Designing a minibinder for a Flavobacteriales BPL/LPL catalytic domain-containing protein

Target sequence: MRHYKLIKLNATKSTNDKVKMLIKSKKISPGDIVWADYQYKGRGRYKNTWNSSKGKNLLISVYREFKGLNFKQSNYINFVISLSVIKTIEQYISDDNFIKWPNDILSGQKKISGILIENNIKGKELRNSIIGIGINVNQTRFRNIPNATSIKLISNNEIEIEQVLKKLIKNIDEHINILIVKDFDQIMNLYNSKLYGRDSCRFLINNEIFQGKVINVNPSGSINVEINGWGIKEYESNRIKILL

Starting minibinder: MSYEYPGEDDPEVRFENEMGILGQYMEDLIEELGLDLDEEEIDSLSDLYEDFLREGNTLEESKEFQKKVLEKKAA

Predicted structure:
Amino acid sequence: MRHYKLIKLNATKSTNDKVKMLIKSKKISPGDIVWADYQYKGRGRYKNTWNSSKGKNLLISVYREFKGLNFKQSNYINFVISLSVIKTIEQYISDDNFIKWPNDILSGQKKISGILIENNIKGKELRNSIIGIGINVNQTRFRNIPNATSIKLISNNEIEIEQVLKKLIKNIDEHINILIVKDFDQIMNLYNSKLYGRDSCRFLINNEIFQGKVINVNPSGSINVEINGWGIKEYESNRIKILL
Amino acid sequence: MSYEYPGEDDPEVRFENEMGILGQYMEDLIEELGLDLDEEEIDSLSDLYEDFLREGNTLEESKEFQKKVLEKKAA
């Protein structure tokens, strides 16, 4: 049975950065979780920011070690975490939930969660992971962010954030078990089945907009897309953006 | 599972709690004043207020500073 501490903060710079500081000061152990009501410098992918209203959303970082994983398998952490988050959302919102590769969960075609995983790789081994997760729970005003939503906005219910946290932790443990037993095919099949844009979507590539669809995500973390007039192309996440 | 609630005897915890209070105060003022700020503007304001607090100003001085800055933007 996994034992862990839940370190609860009123505010912090970012939960991922707090985990890094707690590792350096030896005040956190693998399995522990930092949970904050507010992040005053929340971080997203590629220098983007994560802004949330204090006390309205779930903001956590999970500190994990993964015995027996090498650096080539690190993308599976993002896959199982994405599956864990979407399953948590599905417990409140029954339809129209998707993974928007590489980091976002959508509901009603709007962002409801963001994931930021920072892996520590030494040599060819994955040493630990800092798994940042933001879920929009009760926030209803997203100033100048028209593509954002929350569980409350869609379900019309105020939700206790700690309830969402406990469901998320349970779902993370369940999906990490698939990774521990190395059922990589199951992970990839489930992950790809939840992708946004498989029927049709737009892409931003080199500042130009293209029409096409998502085919699949590879174990390497890259995405295969079909672009109208160009056929199937493979991209790393810093070379393509899926547009809503 | 066990809960841990770090206390303000740690100066870092105290500073971060104050930033949380200032963040909520900023959001309340933005709404009260009817300002329409984008994410980049909000991030810049957060940096400005963090710097102000780190210069040794009190929480109350920082709230007054926020109010002056935001009221000027509303004018």

All structures and binding outcomes here are computed predictions, not measurements.

Trial 1. Y5P + E39Q + S46N + D47E scores far below the starting design, which remains the parent. Binder Tyr5 rests against target Lys8, a contact proline does not keep, and the neighboring Glu4 loses its backbone hydrogen bond to Lys8. Gln39 leaves target Ile145, while Asn46 preserves a hydrogen bond to the target's Tyr40 backbone. Glu47 has the same charge as aspartate but loses the salt bridge to target Lys41, suggesting that side-chain length matters there.

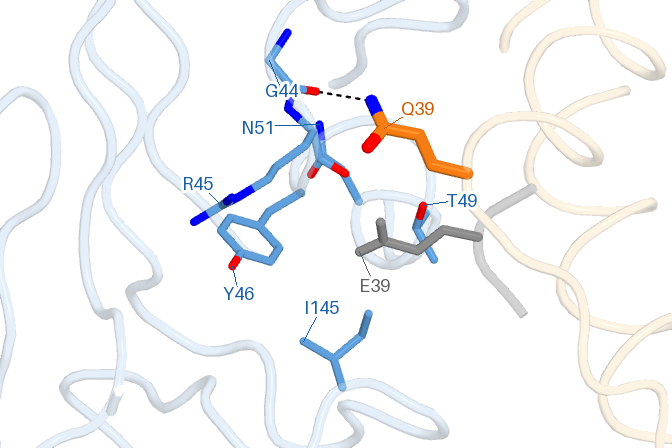
E39Q near target Thr49, Asn51 and Ile145, with the old side chain in gray, the new one in orange and target residues in blue. Dashes in these pictures mark polar contacts in a single prediction; only those that persist from model to model count as bonds in the text.

Trial 2. With P6N + E12D + S46L, predicted affinity is much lower than the parent's. Binder Pro6, just past the N-terminal strand, sits against target Ile7 and Leu9, nonpolar partners that asparagine fails to hold. Shortening Glu12 to aspartate costs its salt bridge to target Lys18. Leu46 leans on target Lys41 but has no hydroxyl to continue serine's hydrogen bond.

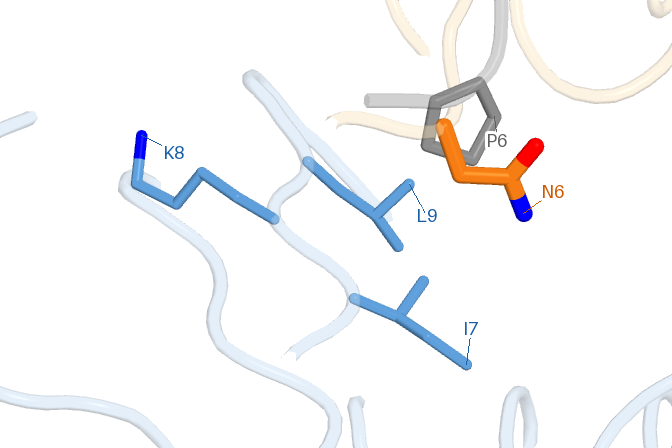
P6N beside target Ile7, Lys8 and Leu9.

Trial 3. G7D + Q24M + Y25R + E27A scores below the parent. Binder positions 7 and 25 have no lasting target contact before or after. In the first helix, Met24 keeps glutamine's place against target Lys54, and Ala27 trades target Ser53 for Trp50. Elsewhere, binder Ile42 gains Trp50, but Pro6 and Ile30 slip off target Ile7 and Arg143. These mixed changes point to no single cause.

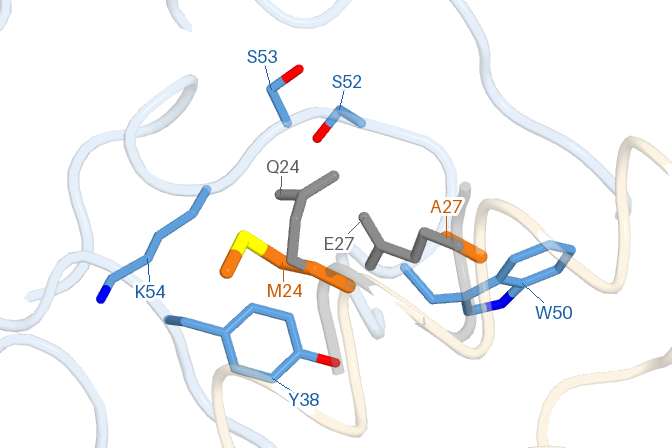
E27A and Q24M with target Tyr38, Trp50, Ser53 and Lys54.

Trial 4. Predicted affinity is far lower for Y3H + E16V + Q24R + L37M, and the complex cannot be modelled with confidence. In the parent, binder Glu16 hydrogen-bonds to target Thr12 and the Lys13 backbone, forms a salt bridge with Lys18 and lies against Tyr40. Valine can supply none of those polar bonds, making it a plausible culprit. However, the variant also replaces Tyr3, which bonds to target Glu162, and the residues that meet target Lys54 and Asn144.

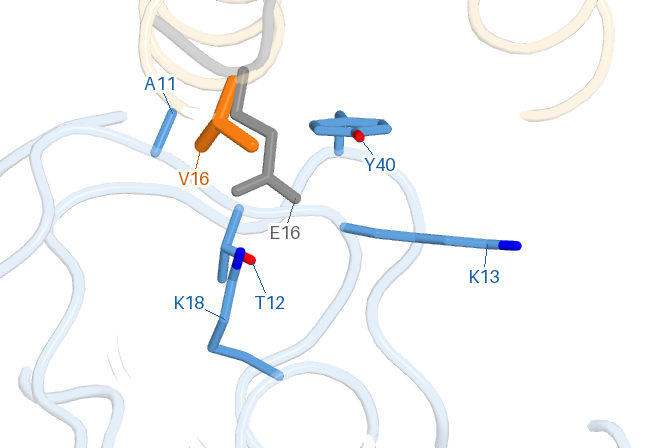
E16V, laid onto the parent's pose, with target Thr12, Lys13, Lys18 and Tyr40.

Trial 5. S2P + D36E + E39K scores well below the parent. Binder Ser2 pairs with the target's strand through backbone hydrogen bonds to Tyr4 and Leu6. Proline lacks a backbone NH, and that pairing disappears, probably an important loss. Glu36 also gives up aspartate's hydrogen bond to target Asn144, while Lys39 contacts target Lys47 instead of Ile145, bringing like charges together.

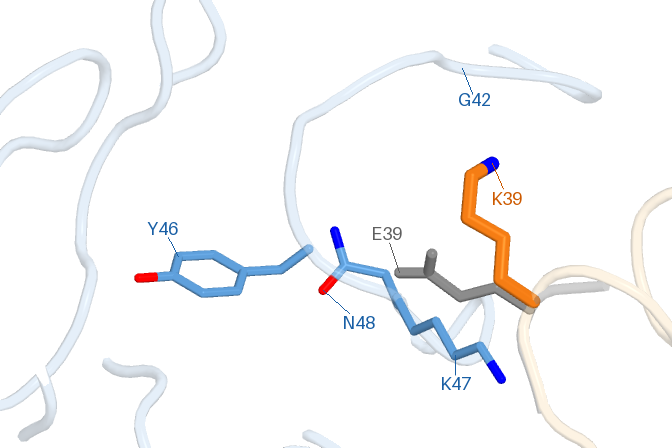
E39K, with the old binder laid onto the new pose, near target Tyr46, Lys47 and Asn48.

Trial 6. For P6L + Q24W + E27S + L37N, predicted affinity is much lower, with no reliable placement of the binder. The replaced residues contact target Ile7 and Leu9, Lys54, Ser53 and Asn144, respectively. Both asparagine and leucine at binder position 6 have now appeared in poor variants, so proline's shape or rigidity may matter beyond its nonpolar surface.

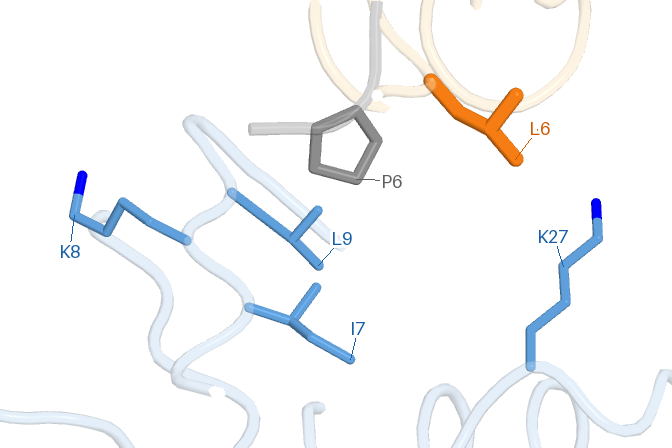
P6L, laid onto the parent's pose, near target Ile7, Lys8 and Leu9.

Trial 7. G20Y + D36L + D43S scores far below the parent, and its binding mode is uncertain. Binder Gly20 lies in the first helix, grazing target Ala11, Tyr38 and Lys54, where there may be no room for a tyrosine ring. Leucine also removes the carboxylate that bonds position 36 to target Asn144, and serine shortens the residue resting on target Thr49.

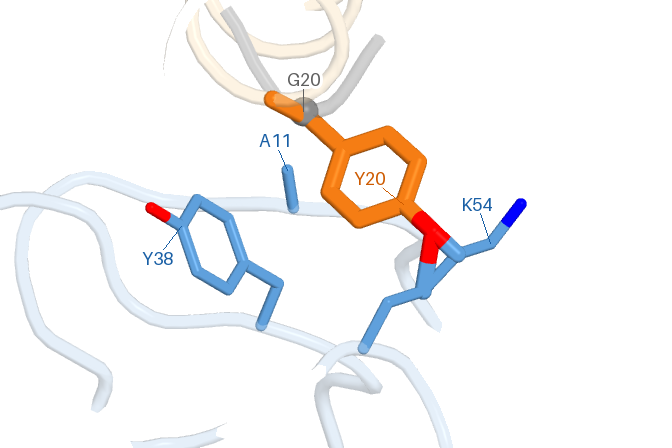
G20Y among target Ala11, Tyr38 and Lys54.

Trial 8. M1P + S2T + G23S scores above the parent and takes its place. Binder Pro1 keeps methionine's contact with target Tyr4, though not Leu6. Thr2 preserves the backbone pairing and adds a hydrogen bond to target His3, and its branched side chain generally suits strands. Ser23 settles against target Tyr38, which glycine only brushed. Together these appear to outweigh the loss of binder Gln24's contact with target Lys54 and those of Ile30 and Leu35 with target Arg143.

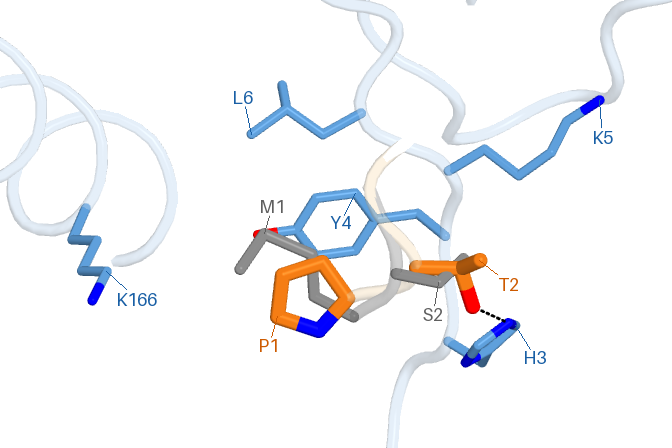
S2T and M1P alongside target His3, Tyr4, Lys5 and Leu6.

Trial 9. N17K + E39K + I42T has lower predicted affinity than the new parent. Binder Lys17 makes firmer contact with target Asn10, but Lys39 only skims the stretch around target Lys47. Smaller, more polar Thr42 loses isoleucine's contact with target Trp50, and binder Thr2 loses its bond to His3. A new salt bridge from binder Glu27 to target Arg143 apparently does not compensate.

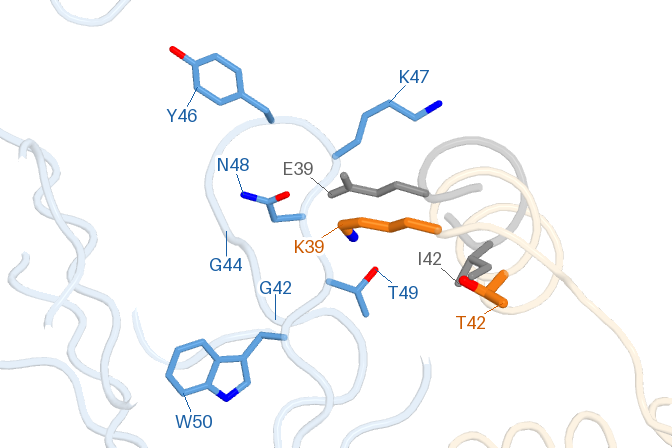
E39K and I42T near target Lys47, Asn48, Thr49 and Trp50.

Trial 10. P1Q + N17T + E31A scores far below the parent. Binder Gln1 still meets target Tyr4, and Thr17 is as loosely placed as asparagine was. The clearest change is at position 31 in the first helix, where alanine still touches target Arg143 but cannot form glutamate's salt bridge. Losing that charge pair is a reasonable explanation, though it is not tested alone.

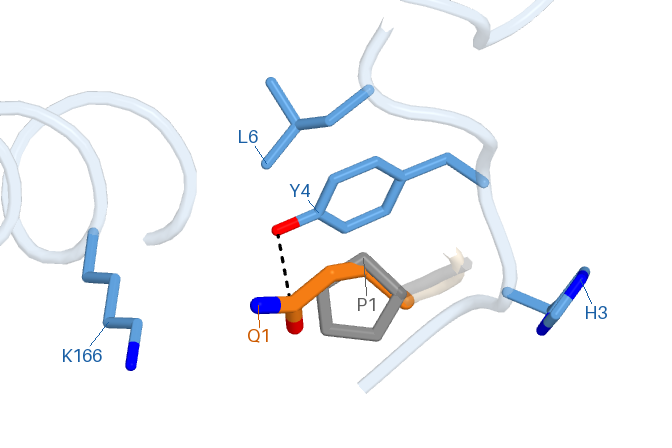
P1Q near target His3, Tyr4, Leu6 and Lys166.

Trial 11. Predicted affinity is far lower with E16L + E27M + S46D, which yields no dependable model of the complex. Leucine, like valine, removes the carboxylate that binder Glu16 offers to target Thr12, Lys13 and Lys18. Methionine is a poor replacement for Glu27's hydrogen bond to target Tyr38, and Asp46 adds a charge beside target Tyr40 and Lys41.

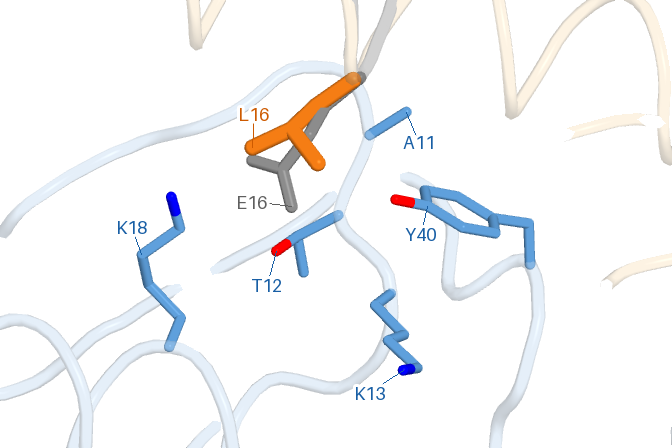
E16L, laid onto the parent's pose, with target Thr12, Lys13, Lys18 and Tyr40.

Trial 12. E4W + E27I + E39L scores about level with the parent, which is retained. Binder Trp4 loses the salt bridge to target Lys5 but keeps the packing on Lys5 and Ile7 and the backbone bonds to Leu6 and Lys8. Ile27 stays on target Trp50 without bonding to Tyr38, Leu39 picks up target Asn48, and Thr2 releases His3. Either the lost polar bonds contribute little or the nonpolar side chains offset them.

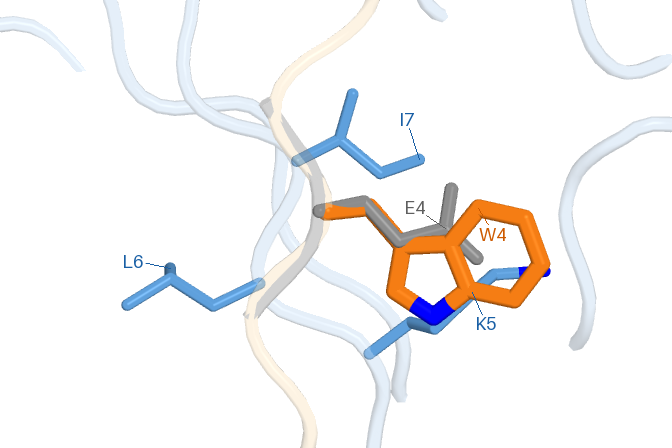
E4W beside target Lys5, Leu6 and Ile7.

Trial 13. E4R + E16W + S46D scores far below the parent, without a trustworthy bound structure. Arginine reverses the binder's charge next to target Lys5, and aspartate returns at position 46. Tryptophan could in principle stack on target Tyr40, but it cannot reproduce binder Glu16's hydrogen-bond acceptors or its pairing with target Lys18.

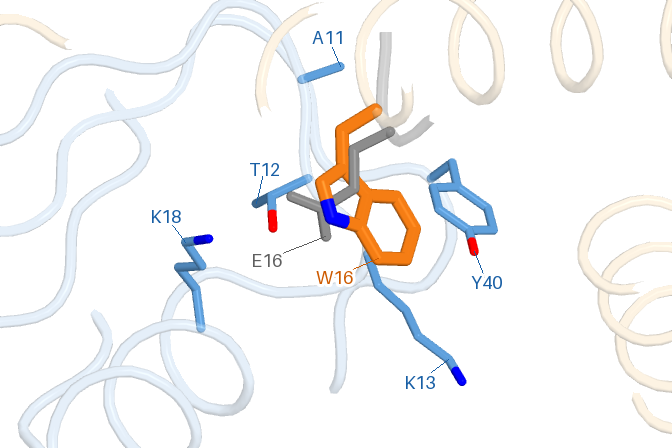
E16W with target Thr12, Lys13, Lys18 and Tyr40.

Trial 14. With E4R + Y5S + E27S + E39A, predicted affinity is lower. Binder Arg4 keeps the strand pairing but loses target Lys5, and Ser5 scarcely reaches the Lys8 that tyrosine rested on. Ser27 loses target Tyr38 and Trp50, Ala39 makes no stable contact, and Thr2 again releases His3. Since this variant still docks with Arg4, that substitution alone is unlikely to explain trial 13.

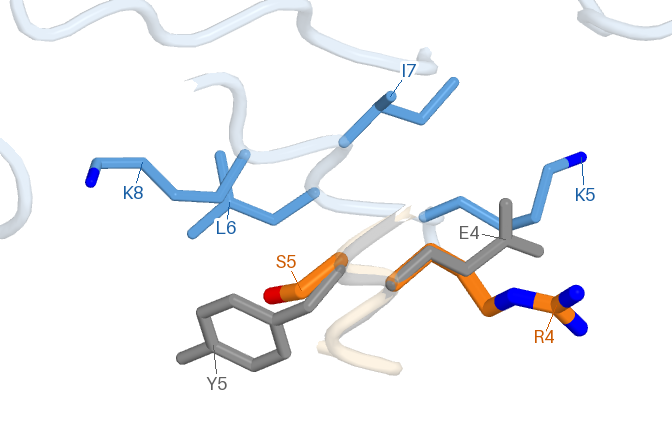
E4R and Y5S along target Lys5, Leu6, Ile7 and Lys8.

Trial 15. F15H + E39S + D43S + S46T scores above the parent and is carried forward. In the binder's second helix, Ser43 hydrogen-bonds to target Lys41, previously a bond from its backbone, and threonine's extra methyl group may help position 46 pack on the same lysine. Binder Asp36 regains its bond to target Asn144. His15 and Ser39 make only glancing contacts. D43S was also in trial 7, so it cannot be harmful in every setting.

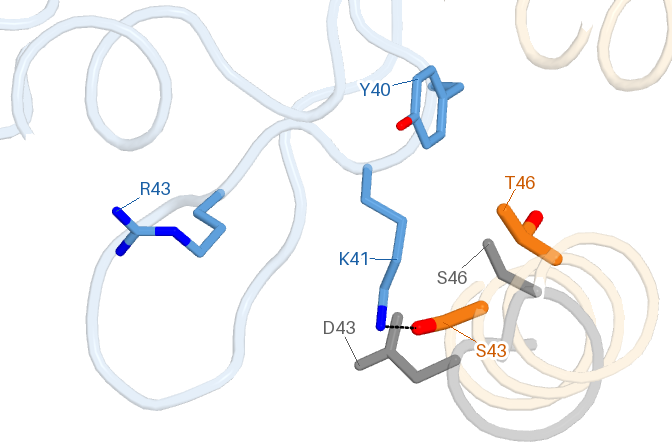
S46T and D43S near target Tyr40, Lys41 and Arg43.

Trial 16. P1M + T2S + Y3F + S43D has lower predicted affinity than the parent. Three substitutions restore starting residues: binder Met1 regains target Leu6, Ser2 loses the bond to His3, and Asp43 touches Lys41 without hydrogen-bonding. Phe3 packs on target Leu6 and Trp35 but lacks the hydroxyl with which tyrosine engages Glu162. The lost hydrogen bonds may together account for the decline.

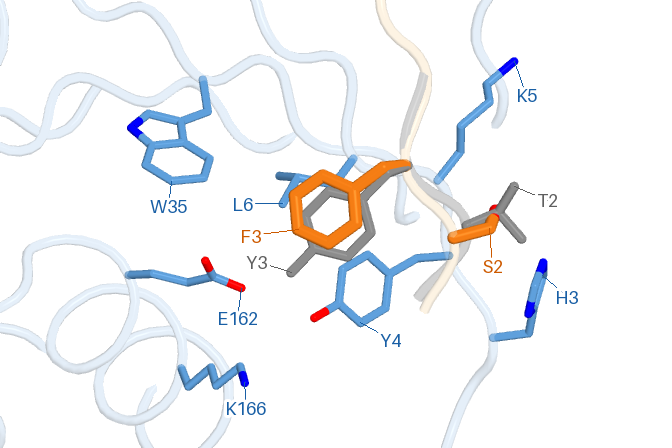
T2S and Y3F with target His3, Tyr4, Leu6, Trp35 and Glu162.

Trial 17. Predicted affinity is higher with E27H + E55Q + K67R, which becomes the parent. Binder His27 only brushes target Tyr38, and positions 55 and 67, in the second and third helices, have no steady contacts before or after. The gains lie elsewhere: binder Ser23 and Gln24 now hydrogen-bond to Tyr38, and Ser23 packs on target Tyr40, although Asp36 releases Asn144. The first helix may be better seated, but the substituted residues' own contacts do not explain the result.

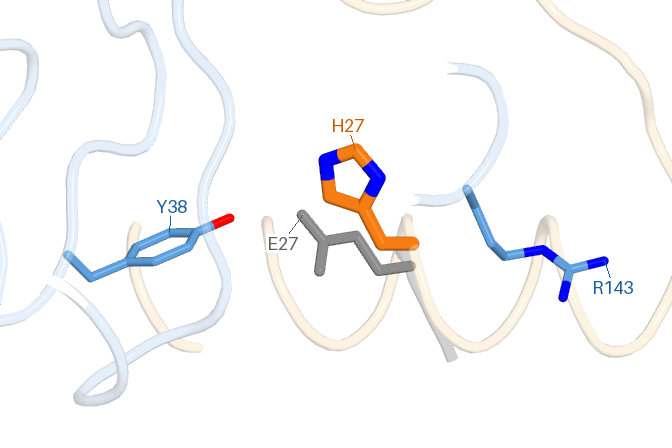
E27H near target Tyr38 and Arg143.

Trial 18. E4T + E16Y + M19L + D47E scores far below the parent, and no convincing complex emerges. Tyrosine removes binder Glu16's charge, while leucine reshapes the Met19 side chain that lies on target Tyr40. Thr4 alters the strand residue touching target Ile7, and Glu47 repeats the lengthening that accompanied loss of the Lys41 salt bridge in trial 1.

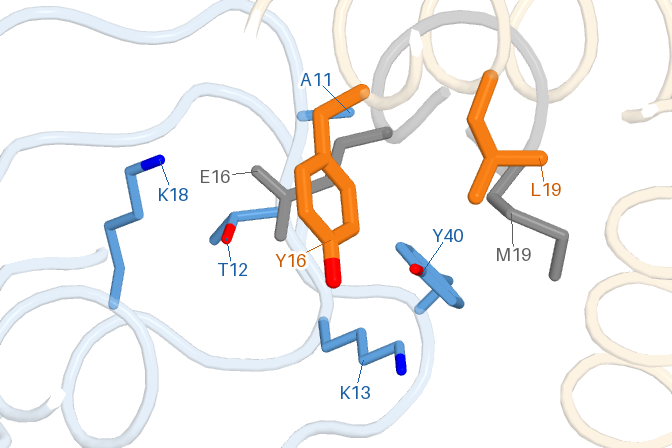
E16Y and M19L with target Thr12, Lys13, Lys18 and Tyr40.

The best design comes from trial 17 and combines the substitutions of trials 8, 15 and 17. It scores far above the starting design, and its interface is predicted with confidence.

Final minibinder: PTYEYPGEDDPEVRHENEMGILSQYMHDLIEELGLDLDSEEISSLTDLYEDFLRQGNTLEESKEFQRKVLEKKAA

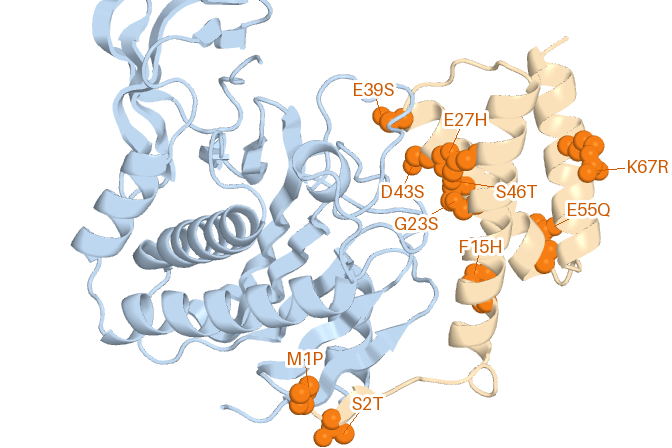
The final complex, with the target in pale blue, the binder in pale orange and side chains that differ from the start as orange spheres.

Because substitutions always come in groups, the preferences at individual positions are inferences. At the N-terminus, the predictions favor a strand whose residues 2 and 4 pair with the backbone of target Tyr4, Leu6 and Lys8. Threonine suits position 2, whereas proline disrupts the pairing, and position 4 accepts glutamate or tryptophan. The preferred neighbors are binder Tyr3 for target Leu6 and Glu162, Tyr5 for Lys8, and Pro6 for Ile7 and Leu9.

In the first helix, the strongest pattern is for binder Glu16, facing target Thr12, Lys13 and Lys18. Every variant with valine, leucine, tryptophan or tyrosine there lacks a reliable predicted complex. The models also favor Met19 against target Tyr40, little bulk at position 20, and the hydrogen-bonding Ser23 and Gln24 at target Tyr38.

The target's basic residues call for well-placed acids: binder Glu31 for Arg143, Asp47 for Lys41, and Glu50 for Lys13, with Glu50 also bonding to Tyr40. Small hydroxyl-bearing residues suit binder positions 43 and 46. Overall, the predictions argue against breaking the strand pairing, neutralizing Glu16 or Glu31, lengthening Asp47, or placing lysine at position 39 near target Lys47.